The target is an EsaB/YukD family protein from Eubacteriales, or possibly one domain of it. The site includes an exposed strand edge, a neighboring helix, and a patch of sheet and loops near the C-terminus. A 73-residue minibinder lays one strand along that edge and two helices across the patch. All the structures and outcomes here are computed, and none has been measured.

Target sequence: MMIVKVIFAEMNHAYDFKVDETQKVKQVATEMAEMIAEKEHLNLSKDPGMFLLCQQNRQSVFLPESTLADNQVSYGDTLFLV

Starting binder: SKIEIIGDSDEHIDEQLRENLRILRKEMPEKIKEAKKKSGGDEKAIAALRDFFKERLTKLVIDYLKKNKYKSQ

A model of the two together, with the target as the first chain:
């Protein structure tokens, strides 16, 4: 488990998530979007696999079948959820 | 399976990026639904359309991050 800061790009807001860094990015991105939508009472378009995680400092998008650990995410890294 | 929100904070995001992402994300499921109807559920065509929208989302974000790298430094 690790803690990451995730900016939901559609909002002026970031969320601190406790997450399993060995879980696949496609699953992590979907779950983050669903949790944010529930917390904020948003109605997000529900198309599984269409949420992307990006790393701000590397200006890159994580591969869906990779994990946060594969991308060497650590404390202090900021991610974008698109 | 064990993902939790443990905090949140204000973050200032460029208004144009936020609006462009919101528009694109809202438009995509409508276009996919329409394409399913027109194509009779051709999964190959639908997958191609999803890839097209993923590419547009990716380009939009990467272009923004590259711009801010130059401005931030």
């Amino acid at each position: 488990m690790m803690i990451v800061k995730v900016i939901f790009a559609e909002m002026n807001h970031a969320y601190d998530f406790k997450v399993d860094e060995t879980q696949k990015v496609k699953q992590v991105a979907t779950e983050m979007a669903e949790m944010i939508a529930e917390k904020e009472h948003l109605n997000l378009s529900k198309d599984p696999g269409m949420f992307l995680l990006c790393q701000q400092n590397r200006q890159s998008v994580f591969l869906p079948e990779s994990t946060l650990a594969d991308n060497q995410v650590s404390y202090g890294d900021t991610l974008f959820l698109v | 399976s064990k993902i939790e929100i443990i905090g949140d904070s204000d973050e200032h995001i460029d208004e144009q990026l936020r609006e462009n992402l919101r528009i694109l994300r809202k438009e995509m499921p409508e276009k996919i639904k329409e394409a399913k109807k027109k194509s009779g559920g051709d999964e190959k065509a639908i997958a191609a359309l999803r890839d097209f929208f993923k590419e547009r989302l990716t380009k939009l974000v990467i272009d923004y991050l590259k711009k801010n790298k130059y401005k931030s430094q």

Each round makes replacements in the binder and compares the result with the reference, the best design so far.

Problem: The first round makes Glu4Leu. The glutamate, in the binder's strand, rests against target Lys18 and pairs with its backbone. Would this hurt the predicted grip?

Solution: No, binding should hold steady, and the reference stays. Leucine loses the side-chain contact but keeps the backbone hydrogen bond, which is probably what counts here.

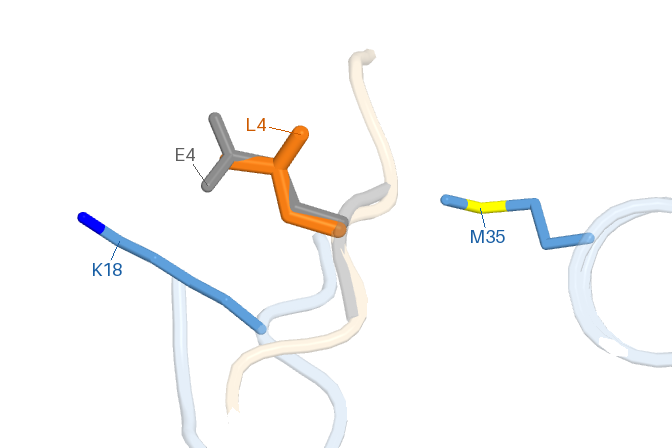
Glu4Leu beside target Lys18 and Met35, with the old side chain gray, the new one orange and target residues blue. Only one of the repeated predictions is pictured each time, with dashes for its possible hydrogen bonds; the text counts only contacts that most of the models share.

Problem: Leu65, in the binder's second helix, touches target Gln56, Gln59 and Phe80. Does Leu65Phe weaken the modelled interaction?

Solution: No, the modelled interaction tightens, and this becomes the reference. Phenylalanine keeps those partners and adds target Cys54 and Gln55. Its broad, nonpolar ring likely covers this surface more fully.

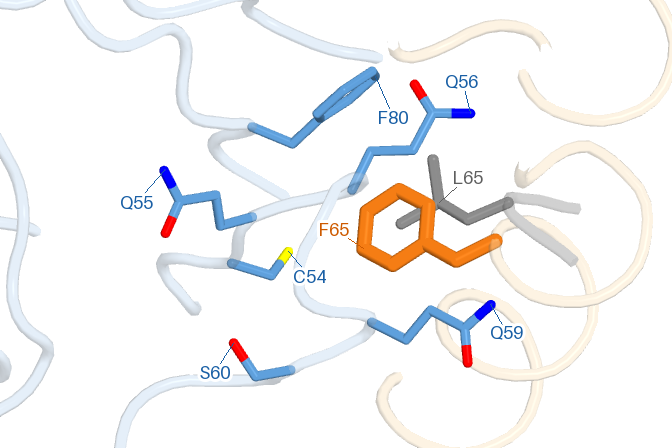
Leu65Phe among target Cys54, Gln55, Gln56, Gln59 and Phe80.

Problem: Consider Asp10Ala + Leu21Trp + Phe65Ile. Asp10 hydrogen-bonds to target His13, Leu21 meets target Ala9 and Val82, and Phe65 covers the patch around target Phe80. Is predicted binding stronger or weaker?

Solution: Much weaker, so the reference stays. Alanine loses the hydrogen bond, tryptophan adds target Leu81, and isoleucine keeps only target Gln56 and Phe80. Losing the ring may contribute, but the effects cannot be separated.

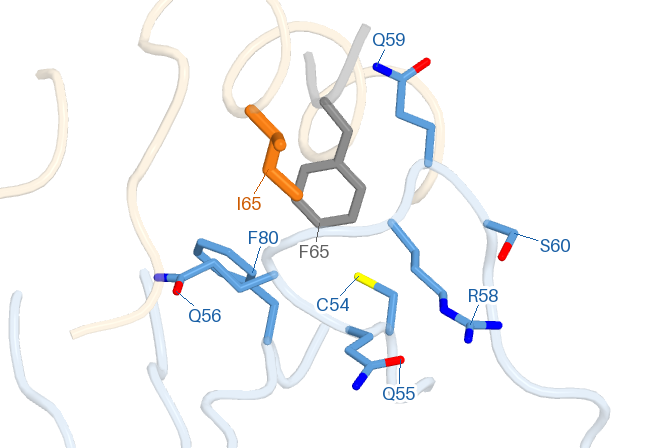
Phe65Ile with target Cys54, Gln55, Gln56, Gln59 and Phe80.

Problem: Arg50, in the second helix, forms a salt bridge with target Asp47 and leans on target Met50. Would dropping Arg50Gln from the panel mean missing a better predicted binder?

Solution: No, it is predicted to bind about the same, and Arg50 stays. Glutamine keeps the methionine contact without the salt bridge, suggesting that the charge pair adds little.

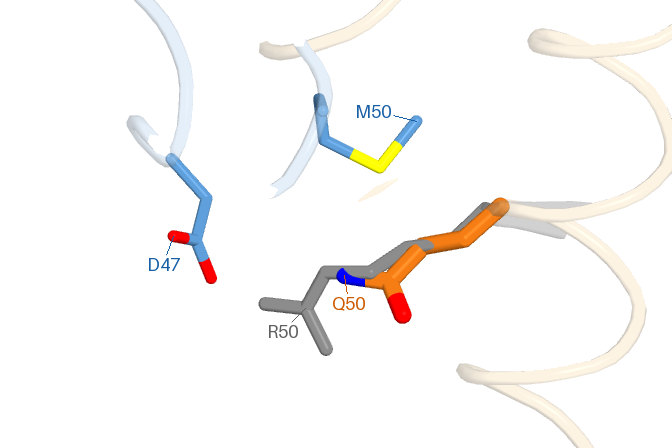
Arg50Gln near target Asp47 and Met50.

Problem: Lys66, in the same helix, only grazes target Gln59. Would Lys66Phe hurt the modelled grip?

Solution: Yes, it is expected to weaken binding and is set aside. The ring also only grazes that glutamine, while binder Glu11, Leu21 and Leu57 lose contacts elsewhere. The local contacts do not explain why.

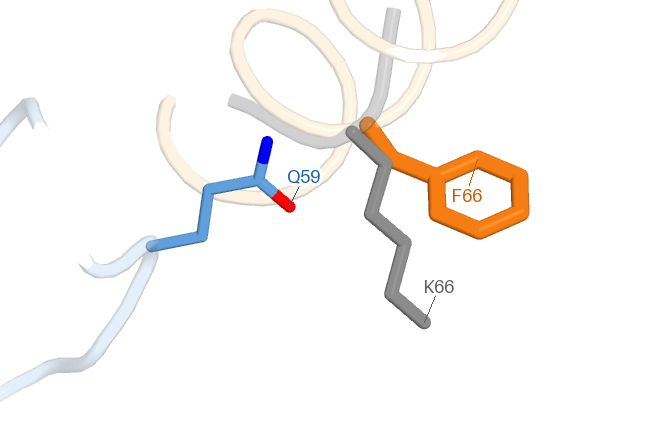
Lys66Phe near target Gln59.

Problem: In the reference, Glu4 holds target Lys18 through the backbone alone. Does Glu4Trp weaken the predicted interaction?

Solution: No, the prediction is essentially unaffected, and the reference stands. Tryptophan keeps the backbone bond and lies against target Met1 and Lys18. Extra surface here seems to buy little.

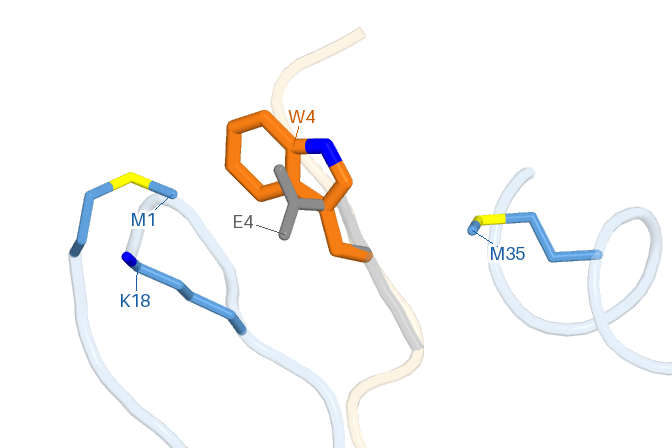
Glu4Trp with target Met1, Lys18 and Met35.

Problem: Take Ile6Leu + Ser9Arg, both in the strand. Ile6 touches target Ile3 and Asp16, pairing with the aspartate's backbone, while Ser9 makes backbone bonds to target His13 and Ala14. Is modelled binding stronger or weaker?

Solution: Neither; it is predicted to be about equal, and neither replacement is kept. The backbone bonds survive, and leucine adds target Lys18. Arginine forms a salt bridge with target Asp16 but approaches the positive target Lys5, so attraction and repulsion may cancel.

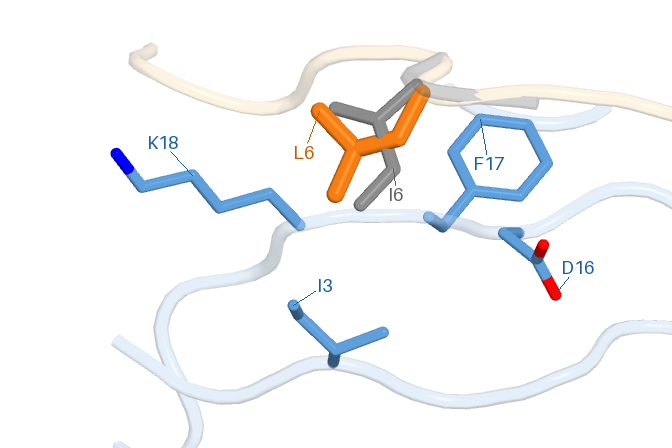
Ile6Leu with target Ile3, Asp16, Phe17 and Lys18.

Problem: This round makes Ile6Lys + Phe53Ala + Lys54Asn. Ile6 meets target Ile3 and Asp16. In the second helix, Phe53 brushes target Met50, while Lys54 rests on it and bonds to the backbone of target Gly49. Would skipping this variant forfeit a predicted gain?

Solution: No, drop it; predicted binding falls sharply. The binder cannot be placed reliably, so there are no new contacts to read. A charge beside target Ile3 could be costly, as could losing a ring that may support the binder's fold, but neither is tested alone.

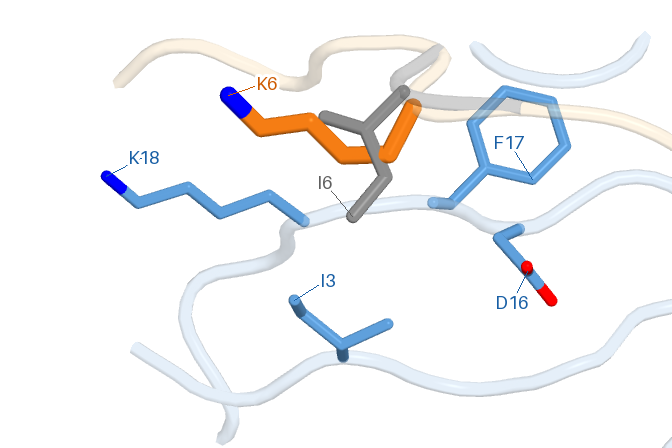
Ile6Lys with target Ile3, Asp16, Phe17 and Lys18.

Problem: Phe65 spans target Cys54, Gln55, Gln56, Gln59 and Phe80. Would Phe65His hurt the predicted grip?

Solution: Yes, modelled binding weakens, and phenylalanine stays. Histidine touches target Gln56 and Asn57 and bonds to the backbones of target Asn57 and Arg58, leaving Cys54 and Phe80 behind. Those polar bonds apparently cannot repay the lost hydrophobic contact.

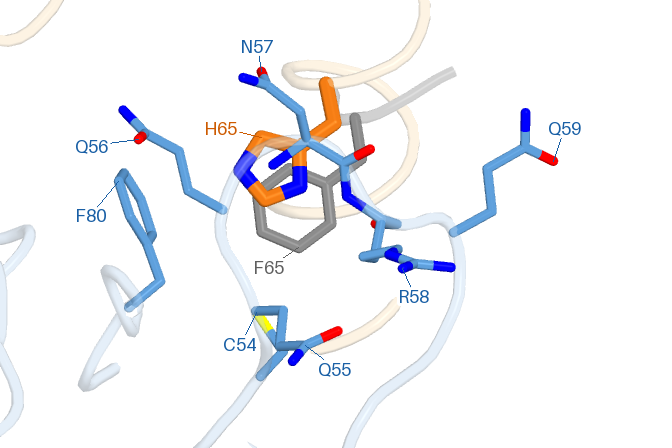
Phe65His among target Cys54, Gln56, Asn57, Arg58 and Phe80.

Problem: Ile13Val + Lys69Pro alters two loops. Ile13 touches target Ile7 and Ala9 and makes a backbone bond to target Asn12, while Lys69 skims target Gln59. Does the pair weaken the computed interaction?

Solution: No, it is predicted to tighten, and both replacements enter the reference. Valine keeps the Ala9 contact and Asn12 bond but loses Ile7, and proline lightly brushes target Gln56, Asn57 and Gln59. The contacts offer no clear explanation. Proline may stiffen the tail, though neither replacement can be credited alone.

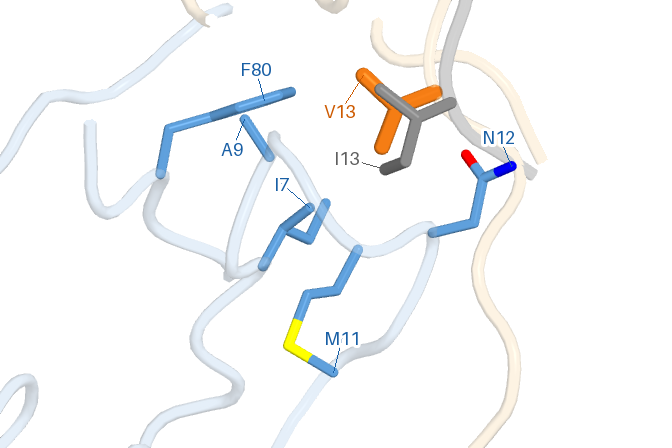
Ile13Val with target Ile7, Ala9, Asn12 and Phe80.

Problem: In Glu4Lys + Ser9Tyr, both old residues bond through the backbone, Glu4 to target Lys18 and Ser9 to target His13 and Ala14. Is predicted binding stronger or weaker?

Solution: Neither; the prediction is about level, and the reference holds. The backbone bonds persist. Tyrosine lies across target Lys5, Ala14 and Asp16, hydrogen-bonding to the aspartate, and binder Asp8 gains a salt bridge with target Lys39. These additions bring no clear benefit, perhaps because water competes for such polar partners.

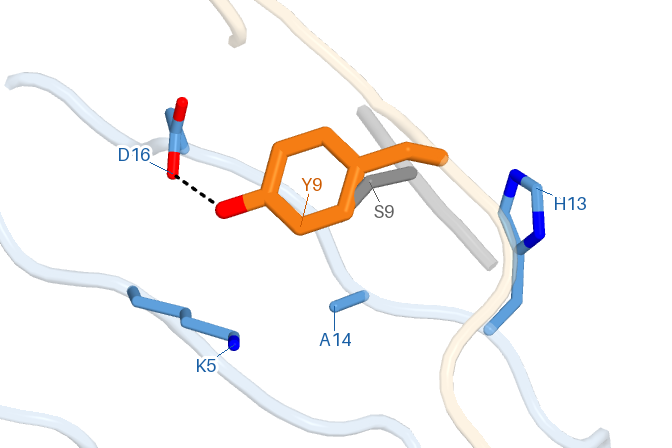
Ser9Tyr with target Lys5, His13, Ala14 and Asp16.

Problem: Thr58, in the second helix, sits against target Val61. Would leaving out Thr58Ser mean missing a better predicted binder?

Solution: No, it should bind about the same, and threonine stays. Serine, a methyl group smaller, makes only glancing contact with target Leu52 and Val61, so that methyl probably contributes little.

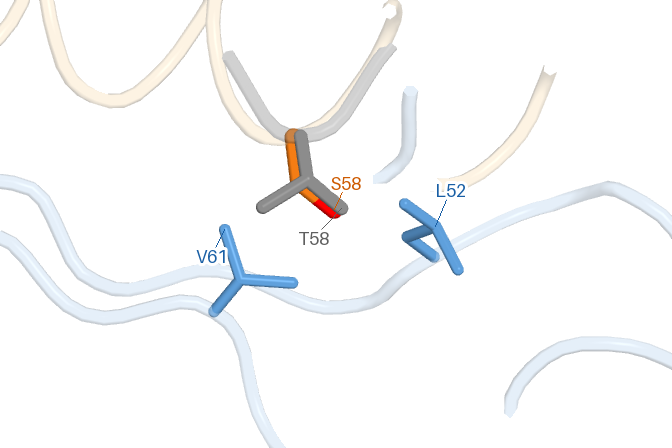
Thr58Ser near target Leu52 and Val61.

Problem: Now take Glu4Asp + Leu21Lys. Glu4 pairs with the backbone of target Lys18, and Leu21, in the first helix, rests on target Val82. Would this hurt the modelled grip?

Solution: Yes, predicted binding weakens greatly, and the variant is discarded. Aspartate keeps the backbone bond. Lysine still touches Val82, bonds to its backbone and forms a salt bridge with target Glu10, while binder Arg18 and Arg25 lose contacts with that glutamate. Lysine may be an awkward charge in a hydrophobic spot, but aspartate also tends to destabilize strands, so either could be responsible.

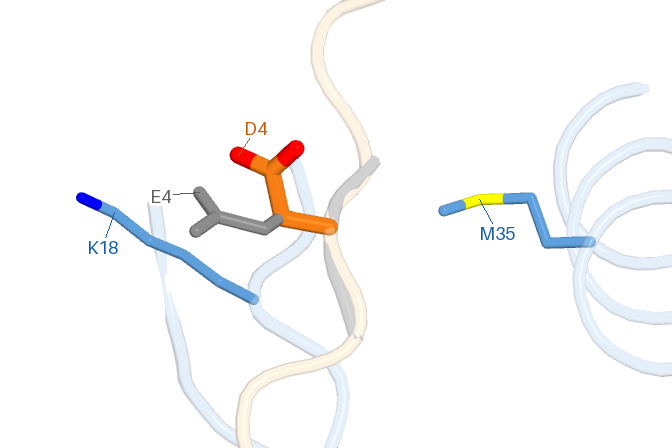
Glu4Asp beside target Lys18 and Met35.

Problem: This round makes Glu11Leu + Tyr64His + Phe65Tyr. Glu11, just past the strand, forms a salt bridge with target Lys5, touches target Ile7, His13 and Ala14, and pairs with the backbone of target Asn12. Tyr64 grazes target Gln56, and Phe65 covers the patch around target Phe80. Does the predicted interaction weaken?

Solution: Yes, the modelled interaction is far weaker, and the reference stays. Leucine keeps the backbone bond but loses the salt bridge, histidine finds no lasting partner, and tyrosine retains only target Phe80. Its hydroxyl may fit the patch poorly, though the other replacements could share the blame.

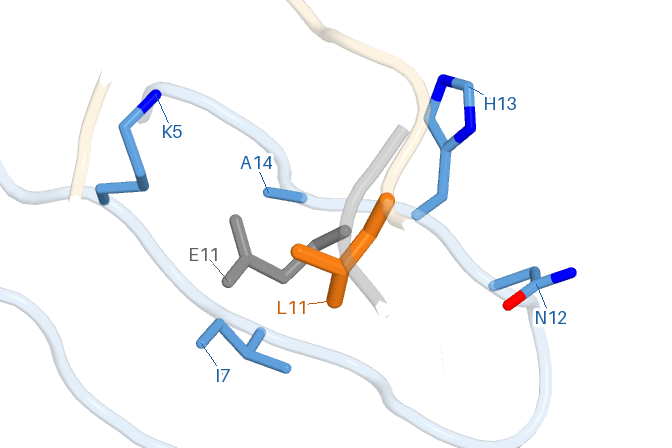
Glu11Leu with target Lys5, Ile7, Asn12, His13 and Ala14.

Problem: Consider Ser9Tyr + Glu11Val + Lys71Ile. Ser9 bonds to target His13 and Ala14, Glu11 pairs its charge with target Lys5, and Lys71, in the tail, brushes target Gln56. Is computed binding stronger or weaker?

Solution: Neither; it is predicted to be about equal, so nothing is carried forward. Tyrosine hydrogen-bonds to target Asp16, and isoleucine meets target Gln56 and Thr78. Valine loses the salt bridge but keeps the backbone bond to target Asn12. The bridge may be dispensable, or the gains may mask its loss.

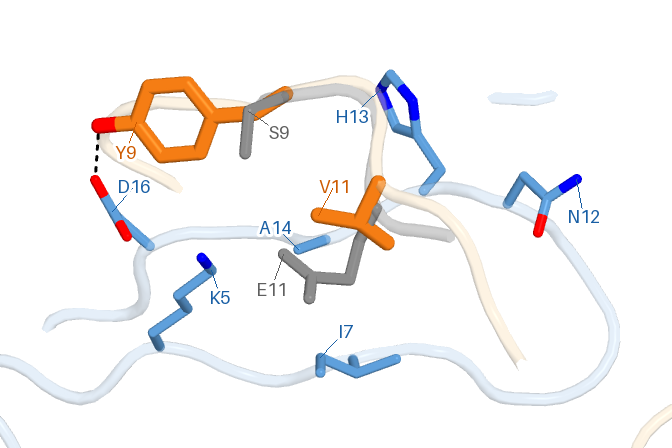
Glu11Val and Ser9Tyr with target Lys5, Asn12, His13, Ala14 and Asp16.

Problem: In Glu4Lys + Ser9Tyr + Tyr70Ile, Glu4 and Ser9 start with their backbone bonds to target Lys18, His13 and Ala14, while Tyr70, in the tail, has no consistent partner. Would dropping this variant mean missing a better predicted binder?

Solution: Yes, keep it; it is predicted to bind better, and all three replacements join the reference. Lys4 and Tyr9 make the same contacts as in the eleventh round, and isoleucine settles against target Gln56 and Asn57. Since that earlier pair made little difference, Tyr70Ile appears to supply the gain in this setting, probably by anchoring the tail.

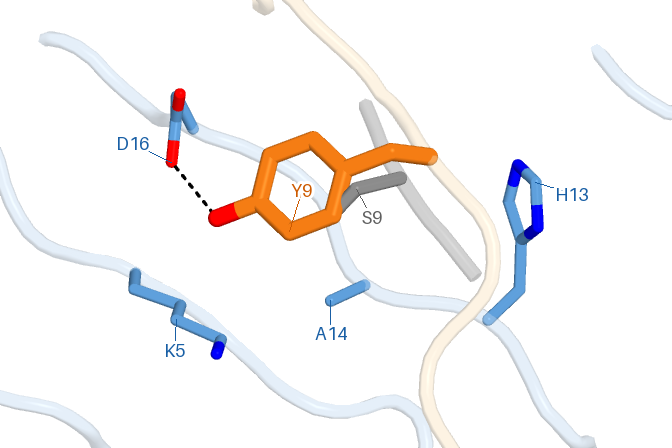
Ser9Tyr with target Lys5, His13, Ala14 and Asp16.

Problem: Take Ser1Asn + Glu11Val + Lys71Ile. Ser1, at the binder's tip, hydrogen-bonds to target Glu31, Glu11 forms its salt bridge with target Lys5, and Lys71 now skims target Asn57. Would this hurt the predicted grip?

Solution: Yes, binding is expected to weaken, and the reference stands. Both the Glu31 bond and the salt bridge disappear, and binder Tyr9 loses its packing against target Lys5 and Asp16. Unlike in the fifteenth round, Ile71 finds no stable partner, so there may be too little to offset the losses.

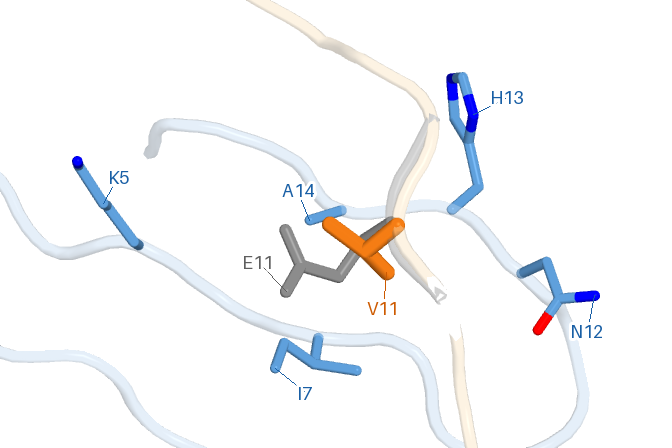
Glu11Val with target Lys5, Ile7, Asn12, His13 and Ala14.

Problem: Binder His12, in the loop after the strand, makes faint contact with target Asn12. Does His12Asn weaken the modelled interaction?

Solution: No, the prediction is essentially unchanged, and histidine stays. The new side chain is just as loosely engaged, suggesting that this position matters little at the interface.

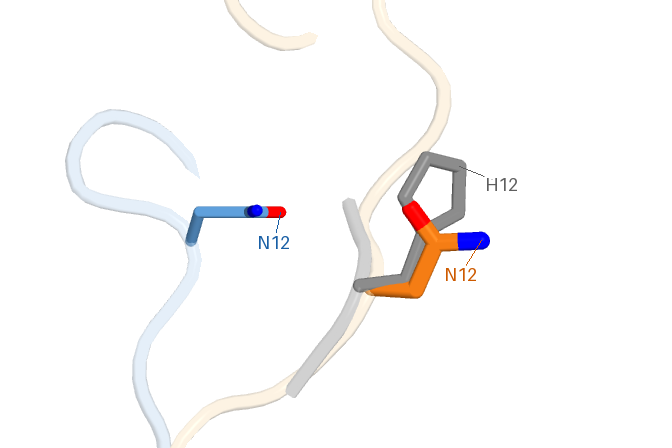
Binder His12Asn beside target Asn12.

The best design overall comes from the sixteenth round. It carries Glu4Lys + Ser9Tyr + Ile13Val + Leu65Phe + Lys69Pro + Tyr70Ile and is predicted to bind far better than the starting design, with a confidently modelled interface.

Final binder: SKIKIIGDYDEHVDEQLRENLRILRKEMPEKIKEAKKKSGGDEKAIAALRDFFKERLTKLVIDYFKKNPIKSQ

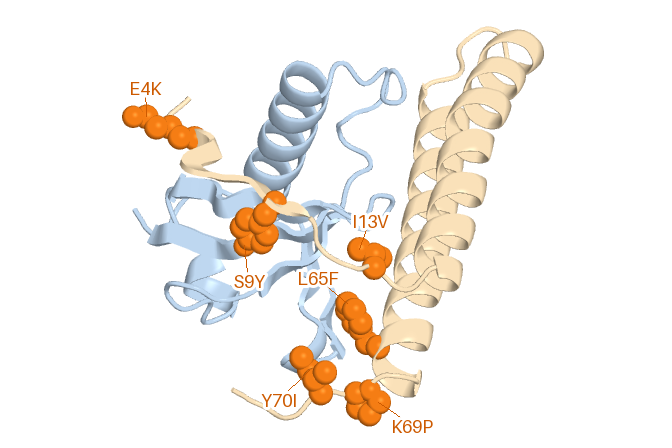
The whole final complex, with the target pale blue, the binder pale orange and side chains that differ from the start as orange spheres.

For this target, the predictions favor a binder whose strand and following loop make backbone bonds to target Asn12, Ala14, Asp16 and Lys18. Binder Ile3 and Ile5 supply hydrophobic contact with target Phe17 and Met35, although neither is varied here. Position 4 accepts very different side chains, and position 9 accepts serine, arginine or tyrosine in the combinations tried.

On the helical side, the clearest predicted preference is phenylalanine at binder position 65, covering target Cys54 and Phe80 and the nearby glutamines. Leucine and histidine do worse there, and isoleucine and tyrosine appear only in much poorer combinations. Nonpolar binder residues 21, 57, 61 and 62 extend this surface over target Val82, Leu52 and Val61. The predictions also favor isoleucine at position 70, against target Gln56 and Asn57, and Val13 together with Pro69.

They argue against phenylalanine at binder position 66 and, less firmly, against lysine at 6 or 21 and against giving up the hydrogen bonds of Ser1 and Asp10, all four tested only in combination. New polar bonds do not reliably improve predicted binding, least of all when they displace well-fitted hydrophobic contact.